Side-chain swaps in a minibinder against a Fusarium BTB domain-containing protein

The target was a BTB domain-containing protein from Fusarium.

Target sequence: MSNTRVAIDPDGDTLVILATKQDPPSSKEPTEPAGTESPTFIEKHFLCSQKHLTLSSRRASKLFSSAFKEALKQDDGLYYWNFGDVFDIQAFEMVLKVIHGKTRGVPQNAEPDLLSKIASIVDDLECYDALSFCAERWLLLYDGYSYLLLERMDKTLA

Starting binder sequence: SKEKEERKKKLEVLMVIAAFKHLKAKNATRKAKDNGENPEIFEKEEREYEARYEILKAEFNAL

Co-folded model of the target and the binder:
Amino acid sequence: MSNTRVAIDPDGDTLVILATKQDPPSSKEPTEPAGTESPTFIEKHFLCSQKHLTLSSRRASKLFSSAFKEALKQDDGLYYWNFGDVFDIQAFEMVLKVIHGKTRGVPQNAEPDLLSKIASIVDDLECYDALSFCAERWLLLYDGYSYLLLERMDKTLA
Amino acid sequence: SKEKEERKKKLEVLMVIAAFKHLKAKNATRKAKDNGENPEIFEKEEREYEARYEILKAEFNAL
Repeated sequence: MSNTRVAIDPDGDTLVILATKQDPPSSKEPTEPAGTESPTFIEKHFLCSQKHLTLSSRRASKLFSSAFKEALKQDDGLYYWNFGDVFDIQAFEMVLKVIHGKTRGVPQNAEPDLLSKIASIVDDLECYDALSFCAERWLLLYDGYSYLLLERMDKTLA
Repeated sequence: SKEKEERKKKLEVLMVIAAFKHLKAKNATRKAKDNGENPEIFEKEEREYEARYEILKAEFNAL
């Protein structure tokens, strides 16, 4: 299957791979051939630095210091870390960029759905320092939003 | 200490997850009502994520 590579670190030594179910590219093409039971997946490849991953993510630190295959450099000179279809691609890319110190693309006013997905990935990777500054700001916005909603509900019911 | 600070950082992230899932569920409740659809599953999610947020906030403030 086709895959694409994003260079989070052009000098990286680790491919972090996220599988995603292939959506119809034109929204109208059938994508399931008759006679197969398996869904079709596209792999998104992120070229990353193992040092940045292990510095920020406790999950990465445990994995790359283990006896598991991910801690072994492959014949092409790279380490491989595979995920299944478990994360939103946009959110995952943002987390990887933040882990590598590339924070310019992090939106301050992203939709709640995207923000929750980013935070879920941070929790999964246990890279809590990556979002601690943003988390505080986002929670202040949430607390203010909830207060305004309560005011509107009271006026509606009155 | 280091363990307390790490716990606070984790709690902040968990609070973000709960908070914005609560807002998403609240928006879904409103959309379901506007579309004449049954909002019950979204109203349940709304209550659950709001309750989760409050539990996490209390834990955070207690550290």

Every structure and binding outcome here was predicted by computer, and none was measured.

1. The first mutant carried L14F, in the binder's first helix, where the leucine only grazed the target's D123. The calculation strongly disfavored it relative to the starting design, which remained the incumbent. The phenylalanine lay against D123, and the binder's K26 lost contact with the target's L149. An aromatic ring is probably a poor neighbor for a carboxylate that prefers water.

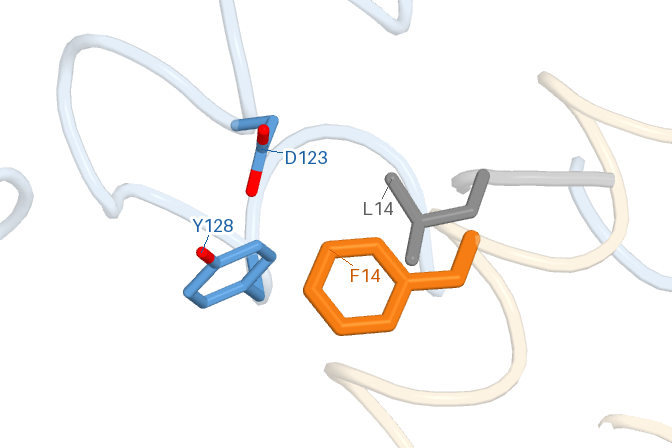
L14F near the target's D123 and Y128, with the old side chain gray, the new one orange and target residues blue. Each close-up shows one of several predicted models, with close polar atoms joined by dashes; the text goes by what most predictions agree on, which may be fewer bonds.

2. K10W/V16T changed two positions on that helix. K10 had rested on the target's Y128, and V16 on its A119, A135, W138 and L139. The pair was expected to reduce affinity sharply, and the model could not place the binder with confidence. Threonine may have brought a hydroxyl into a greasy site, or tryptophan may have been too large, but the effects could not be separated.

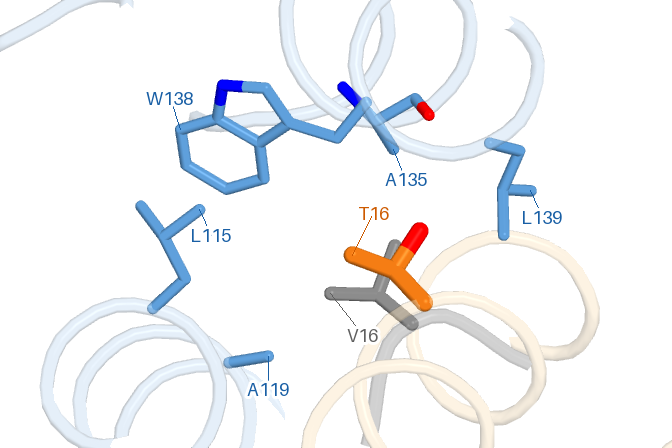
V16T, laid onto the earlier design's pose, with the target's L115, A119, A135, W138 and L139.

3. E12L replaced a binder glutamate at the fringe of the target's A135, E136 and L139. Predicted affinity hardly moved, and the incumbent stayed. The leucine settled against E136, while the binder's K26 let go of the target's L149. Removing an acid from beside another acid might sound helpful, but here it brought no net gain.

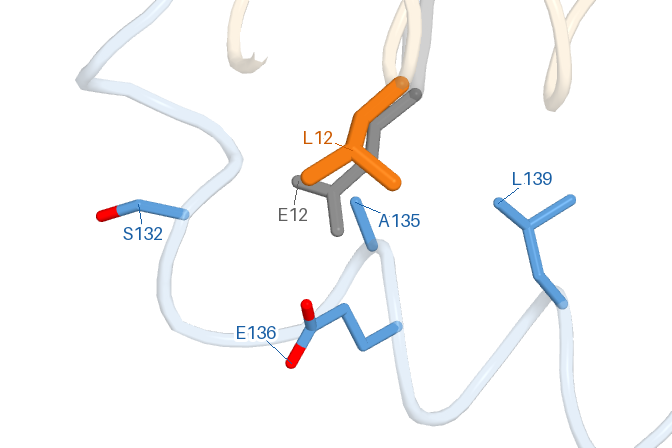
E12L beside the target's S132, A135, E136 and L139.

4. F20Q/Y53H involved both binder helices. F20 had contacted the target's P112, L115, S116 and W138; Y53, on the second helix, had leaned on the target's Y142 and hydrogen-bonded to D143. This mutant was disfavored by the calculation. Glutamine kept only P112 and S116, and histidine kept Y142 but not the hydrogen bond. The binder's L23, K24 and K26 also lost contacts, so either swap might have loosened the fit.

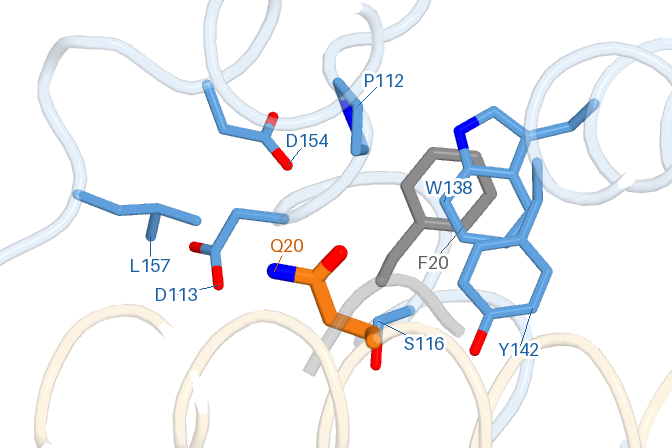
F20Q among the target's P112, D113, S116, W138 and Y142.

5. E12L/F20S paired the leucine near the target's E136 with a serine in place of the ring that touched its P112, L115, S116 and W138. The calculation favored this mutant, and it became the incumbent, carrying both swaps forward. L12 met the target's S132 and E136, and S20 retained P112 and S116. The binder's V16 traded the target's W138 for L115, while its A19 picked up W138. Perhaps a smaller residue let the helix seat differently. Since E12L alone had been neutral, the gain seemed to need the serine, either by itself or together with the leucine.

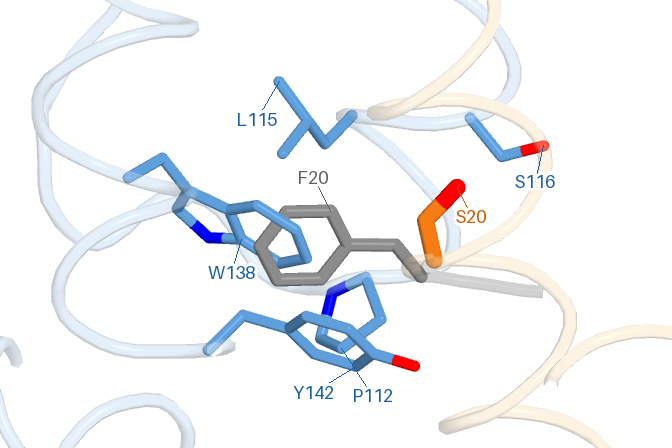
F20S with the target's P112, L115, S116, W138 and Y142.

6. K9M altered a first-helix lysine that touched the target's S132 and formed a salt bridge with D129. The swap was expected to reduce affinity and was dropped. Methionine still reached D129, but the salt bridge and the S132 contact were gone. Because methionine resembles lysine in length but has no charge, the positive tip was probably what mattered.

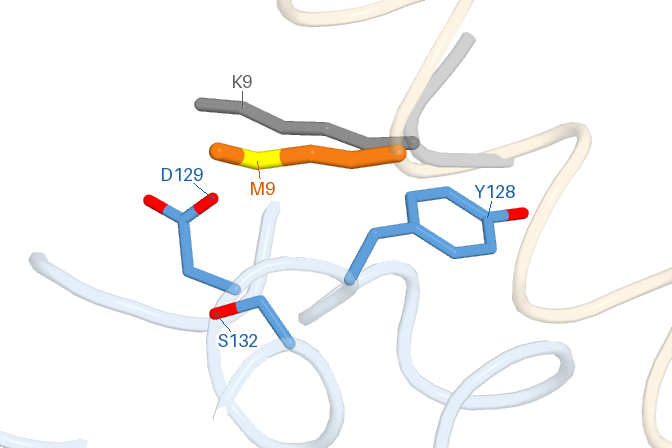
K9M near the target's Y128, D129 and S132.

7. Next came A19N/L23I. The binder's A19 had sat against the target's W138 and Y142, and its L23 against those same rings plus P112 and Y147. The calculation came out heavily against the pair, and no reliable bound arrangement emerged. Asparagine is larger and more polar than alanine, and isoleucine branches closer to the backbone than leucine. Either could have upset the fit against this aromatic surface.

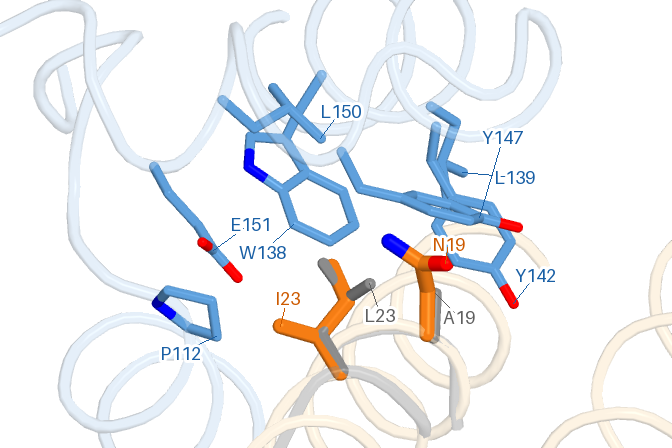
A19N/L23I, laid onto the earlier design's pose, with target residues including P112, W138, Y142 and Y147.

8. V13P put proline in the binder's first helix, where valine had nestled among the target's A119, V122, Y128 and L131. A large drop in affinity was predicted. Proline exchanged V122 for D123, and the binder's K9 stopped packing against the target's D129 and S132. A new hydrogen bond from the binder's S20 to the backbone of the target's P112 did not compensate. Lacking an amide hydrogen, proline probably disturbed the helix that presents most of the interface.

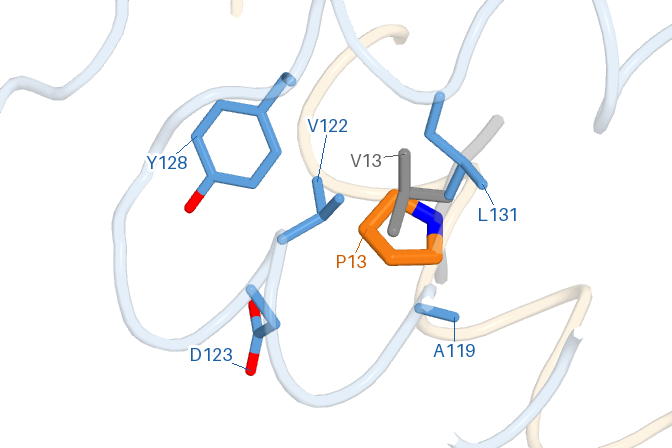
V13P among the target's A119, V122, D123, Y128 and L131.

9. K10A/I17R shortened the lysine lying on the target's Y128 and put a charge where isoleucine had covered its A119 and S120. This mutant was strongly disfavored by the calculation, which left its docking uncertain. Arginine may have suited those small residues poorly, despite the acids nearby, or the loss of the lysine may have been responsible.

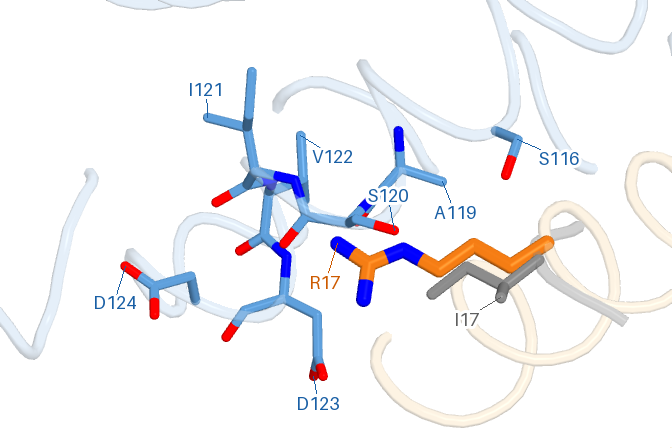
I17R, laid onto the earlier design's pose, with target residues including S116, A119, S120, D123 and D124.

10. L14I returned to the binder leucine that brushed the target's D123. The calculation was essentially indifferent, so the incumbent kept leucine. Isoleucine made the same glancing contact, suggesting that this edge position tolerated either aliphatic shape.

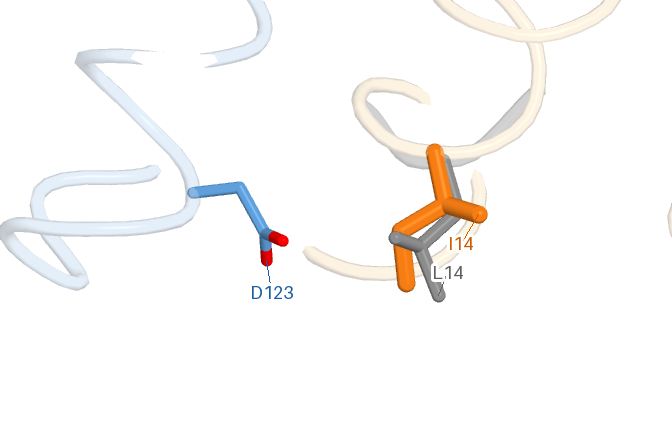
L14I beside the target's D123.

11. K10E/V16A reversed the charge next to the target's Y128 and trimmed the valine that now contacted its L115, A119, A135 and L139. Affinity was expected to fall steeply, and the model gave no trustworthy complex. Alanine could have left a hollow, while glutamate could have been repelled by the target's nearby aspartates. As in the earlier mutants at position 10, the accompanying swap obscured the lysine's own contribution.

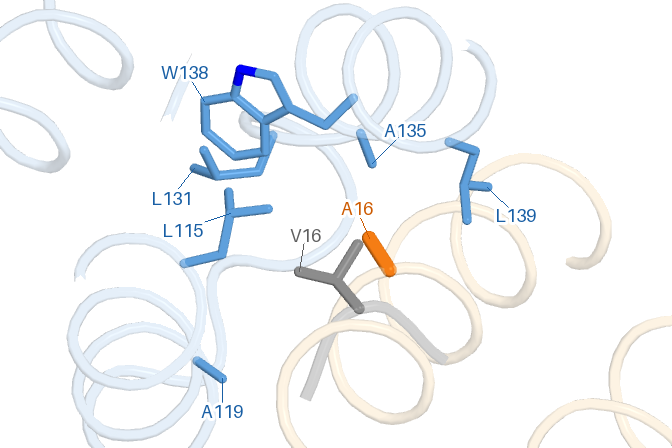
V16A with the target's L115, A119, L131, A135, W138 and L139.

12. L23Y enlarged the binder leucine lodged among the target's P112, W138, Y142 and Y147. The calculation disfavored it, and leucine stayed. Tyrosine held on to P112 but reached toward L150 and E151, giving up all three aromatic partners. Its rigid ring apparently could not occupy the space that leucine had filled.

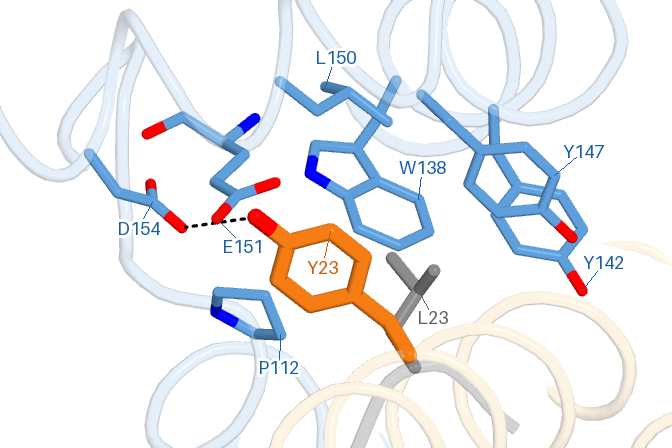
L23Y among the target's P112, W138, Y142, Y147, L150 and E151.

13. K21R exchanged one positive residue for another at a first-helix position that only skimmed the target's S116. No appreciable change in affinity was expected, and the swap was not kept. Arginine did form a hydrogen bond to the target's S120. At an interface rim, such a bond may simply replace one to water.

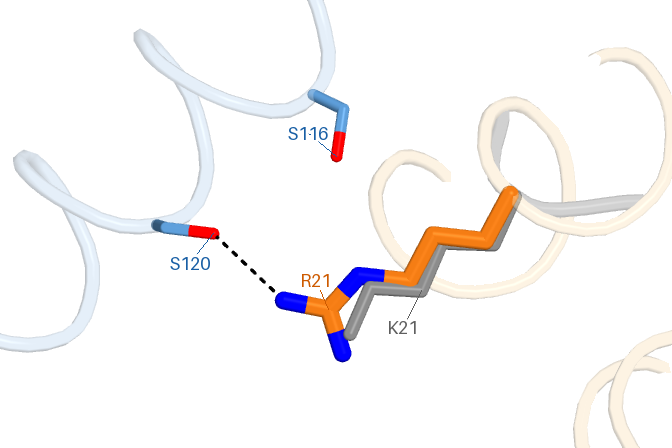
K21R near the target's S116 and S120.

14. L14Y offered a third replacement for the binder leucine just within reach of the target's D123. It was expected to reduce affinity, leaving the incumbent in place. Tyrosine pressed against D123 and hydrogen-bonded to it, but the binder's K9 lost the target's S132. With phenylalanine also disfavored and isoleucine neutral, aromatic bulk seemed unwelcome here, even when it brought a hydrogen bond.

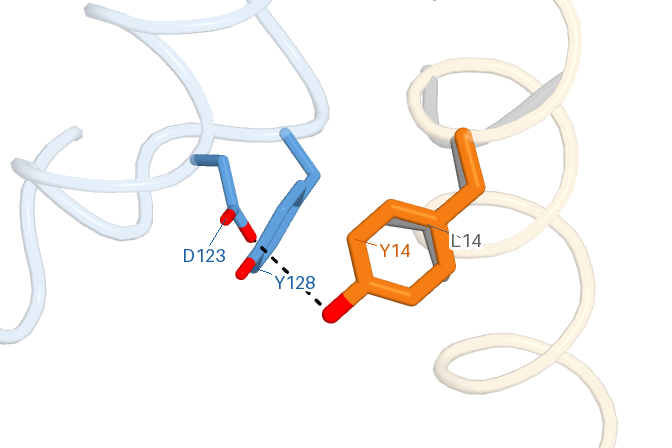
L14Y near the target's D123 and Y128.

15. V16F changed only the binder valine surrounded by the target's L115, A119, A135 and L139. The calculation disfavored it by a wide margin and found no dependable binding position. The ring was probably too big for the site. Together with the threonine and alanine mutants, each of which carried a second swap, this suggested a need for a nonpolar side chain close to valine's size.

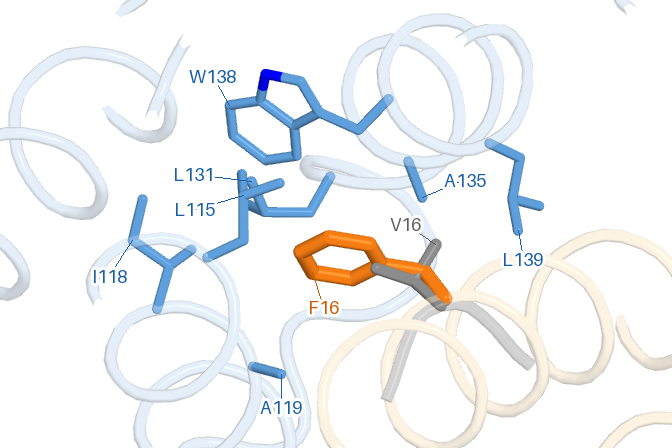
V16F with target residues including L115, A119, A135, W138 and L139.

16. L23F/Y53A added a ring on one binder helix and removed one from the other. L23 had contacted the target's P112, W138, Y142 and Y147, while Y53 had touched its L139, Y142 and D143, hydrogen-bonding to the last. The pair was expected to reduce affinity greatly. The binder shifted, with F23 touching only P112 and Y142 and A53 finding no consistent partner. Its V13, V16 and A19 each lost a contact too. Both swaps plausibly weakened the grip around Y142, in unknown proportions.

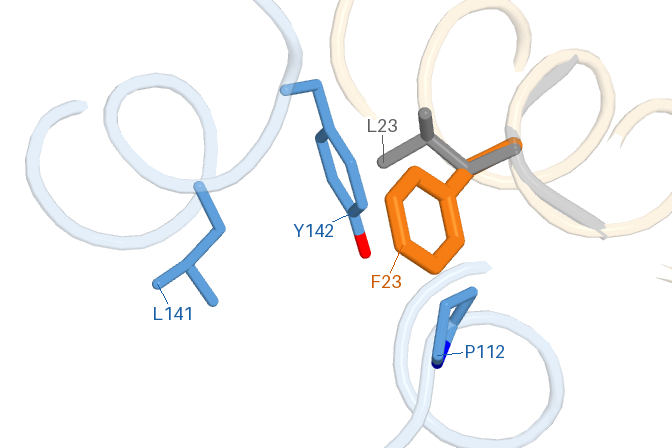
L23F with the target's P112, L141 and Y142, and the old binder laid onto the new pose.

17. K24I replaced a first-helix lysine that lay against the target's D113 and formed a salt bridge with it. This swap was expected to enhance affinity greatly, and the mutant took over as the incumbent. Isoleucine gave up the bridge but contacted both D113 and the neighboring P112. The binder's L23 gained the target's L149 and L150, and its K26 also reached L150, although its Y53 no longer packed against the target's D143. Nonpolar contact with the proline, along with closer seating on those leucines, likely outweighed the lost charge pair.

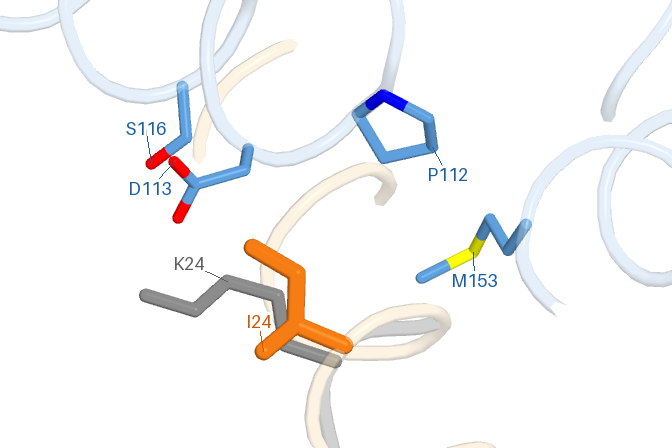
K24I with the target's P112, D113, S116 and M153.

18. L12F/K31E altered the binder leucine resting on the target's E136 and a lysine farther along the helix, at the margin of the target's D154. The calculation strongly disfavored the combination. F12 added the target's L139, and E31 made no lasting contact. The binder's K10 gained a salt bridge to the target's D123, but its L23 lost L149 and L150. The larger ring might have tilted the helix, or D154 might have repelled the new glutamate.

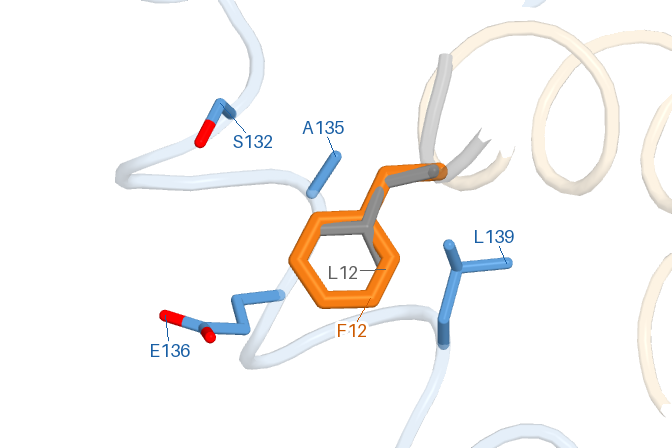
L12F beside the target's S132, A135, E136 and L139.

19. Y53I changed the second-helix tyrosine that touched the target's L139 and Y142 and hydrogen-bonded to D143. The swap was expected to reduce affinity and was not adopted. Of those partners, isoleucine kept only Y142, although the binder's V16 regained the target's W138. Tyrosine's reach and hydroxyl both seemed useful, consistent with the histidine and alanine mutants, which had also lost the hydrogen bond.

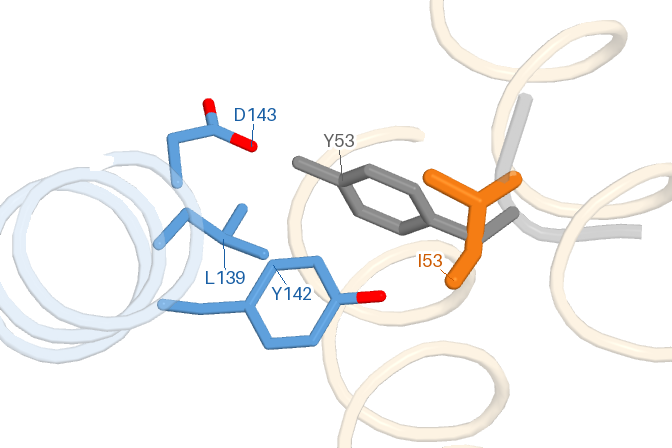
Y53I with the target's L139, Y142 and D143.

The best design overall was the mutant from step 17, carrying E12L/F20S/K24I, which the calculation strongly favored over the start.

Final binder sequence: SKEKEERKKKLLVLMVIAASKHLIAKNATRKAKDNGENPEIFEKEEREYEARYEILKAEFNAL

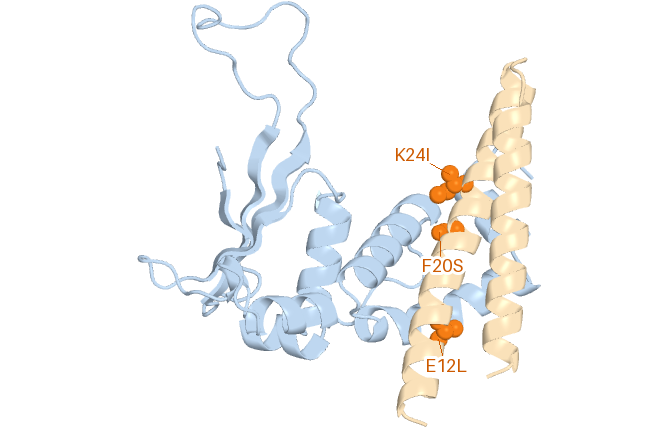
The final complex, with the target pale blue, the binder pale orange and the side chains that differ from the start as orange spheres.

The predictions favored a binder that laid an unbroken helix along the target's largely nonpolar, helical face. Compact residues carried the center: the binder's V13, V16 and I17 around the target's A119, and its A19 against W138 and Y142. Farther along, the preferred design had leucine at binder position 23, reaching the target's W138, Y142, L149 and L150, and isoleucine at 24, covering P112. A small serine at 20 was favored in the company of leucine at 12.

Polar contacts appeared to matter selectively. The calculation preferred keeping the binder's K9 against the target's D129, and its Y53 against L139, Y142 and D143. Binder contacts from H22 to the target's Y142 and from K57 to D143 were present but untested. The salt bridge to the target's D113 was worth trading for nonpolar packing, and extra hydrogen bonds at the rim brought no predicted gain. The changes to avoid, by these predictions, were proline at binder position 13, aromatic rings at 14, 16 or 23, and loss of the charge at 9 or the tyrosine at 53.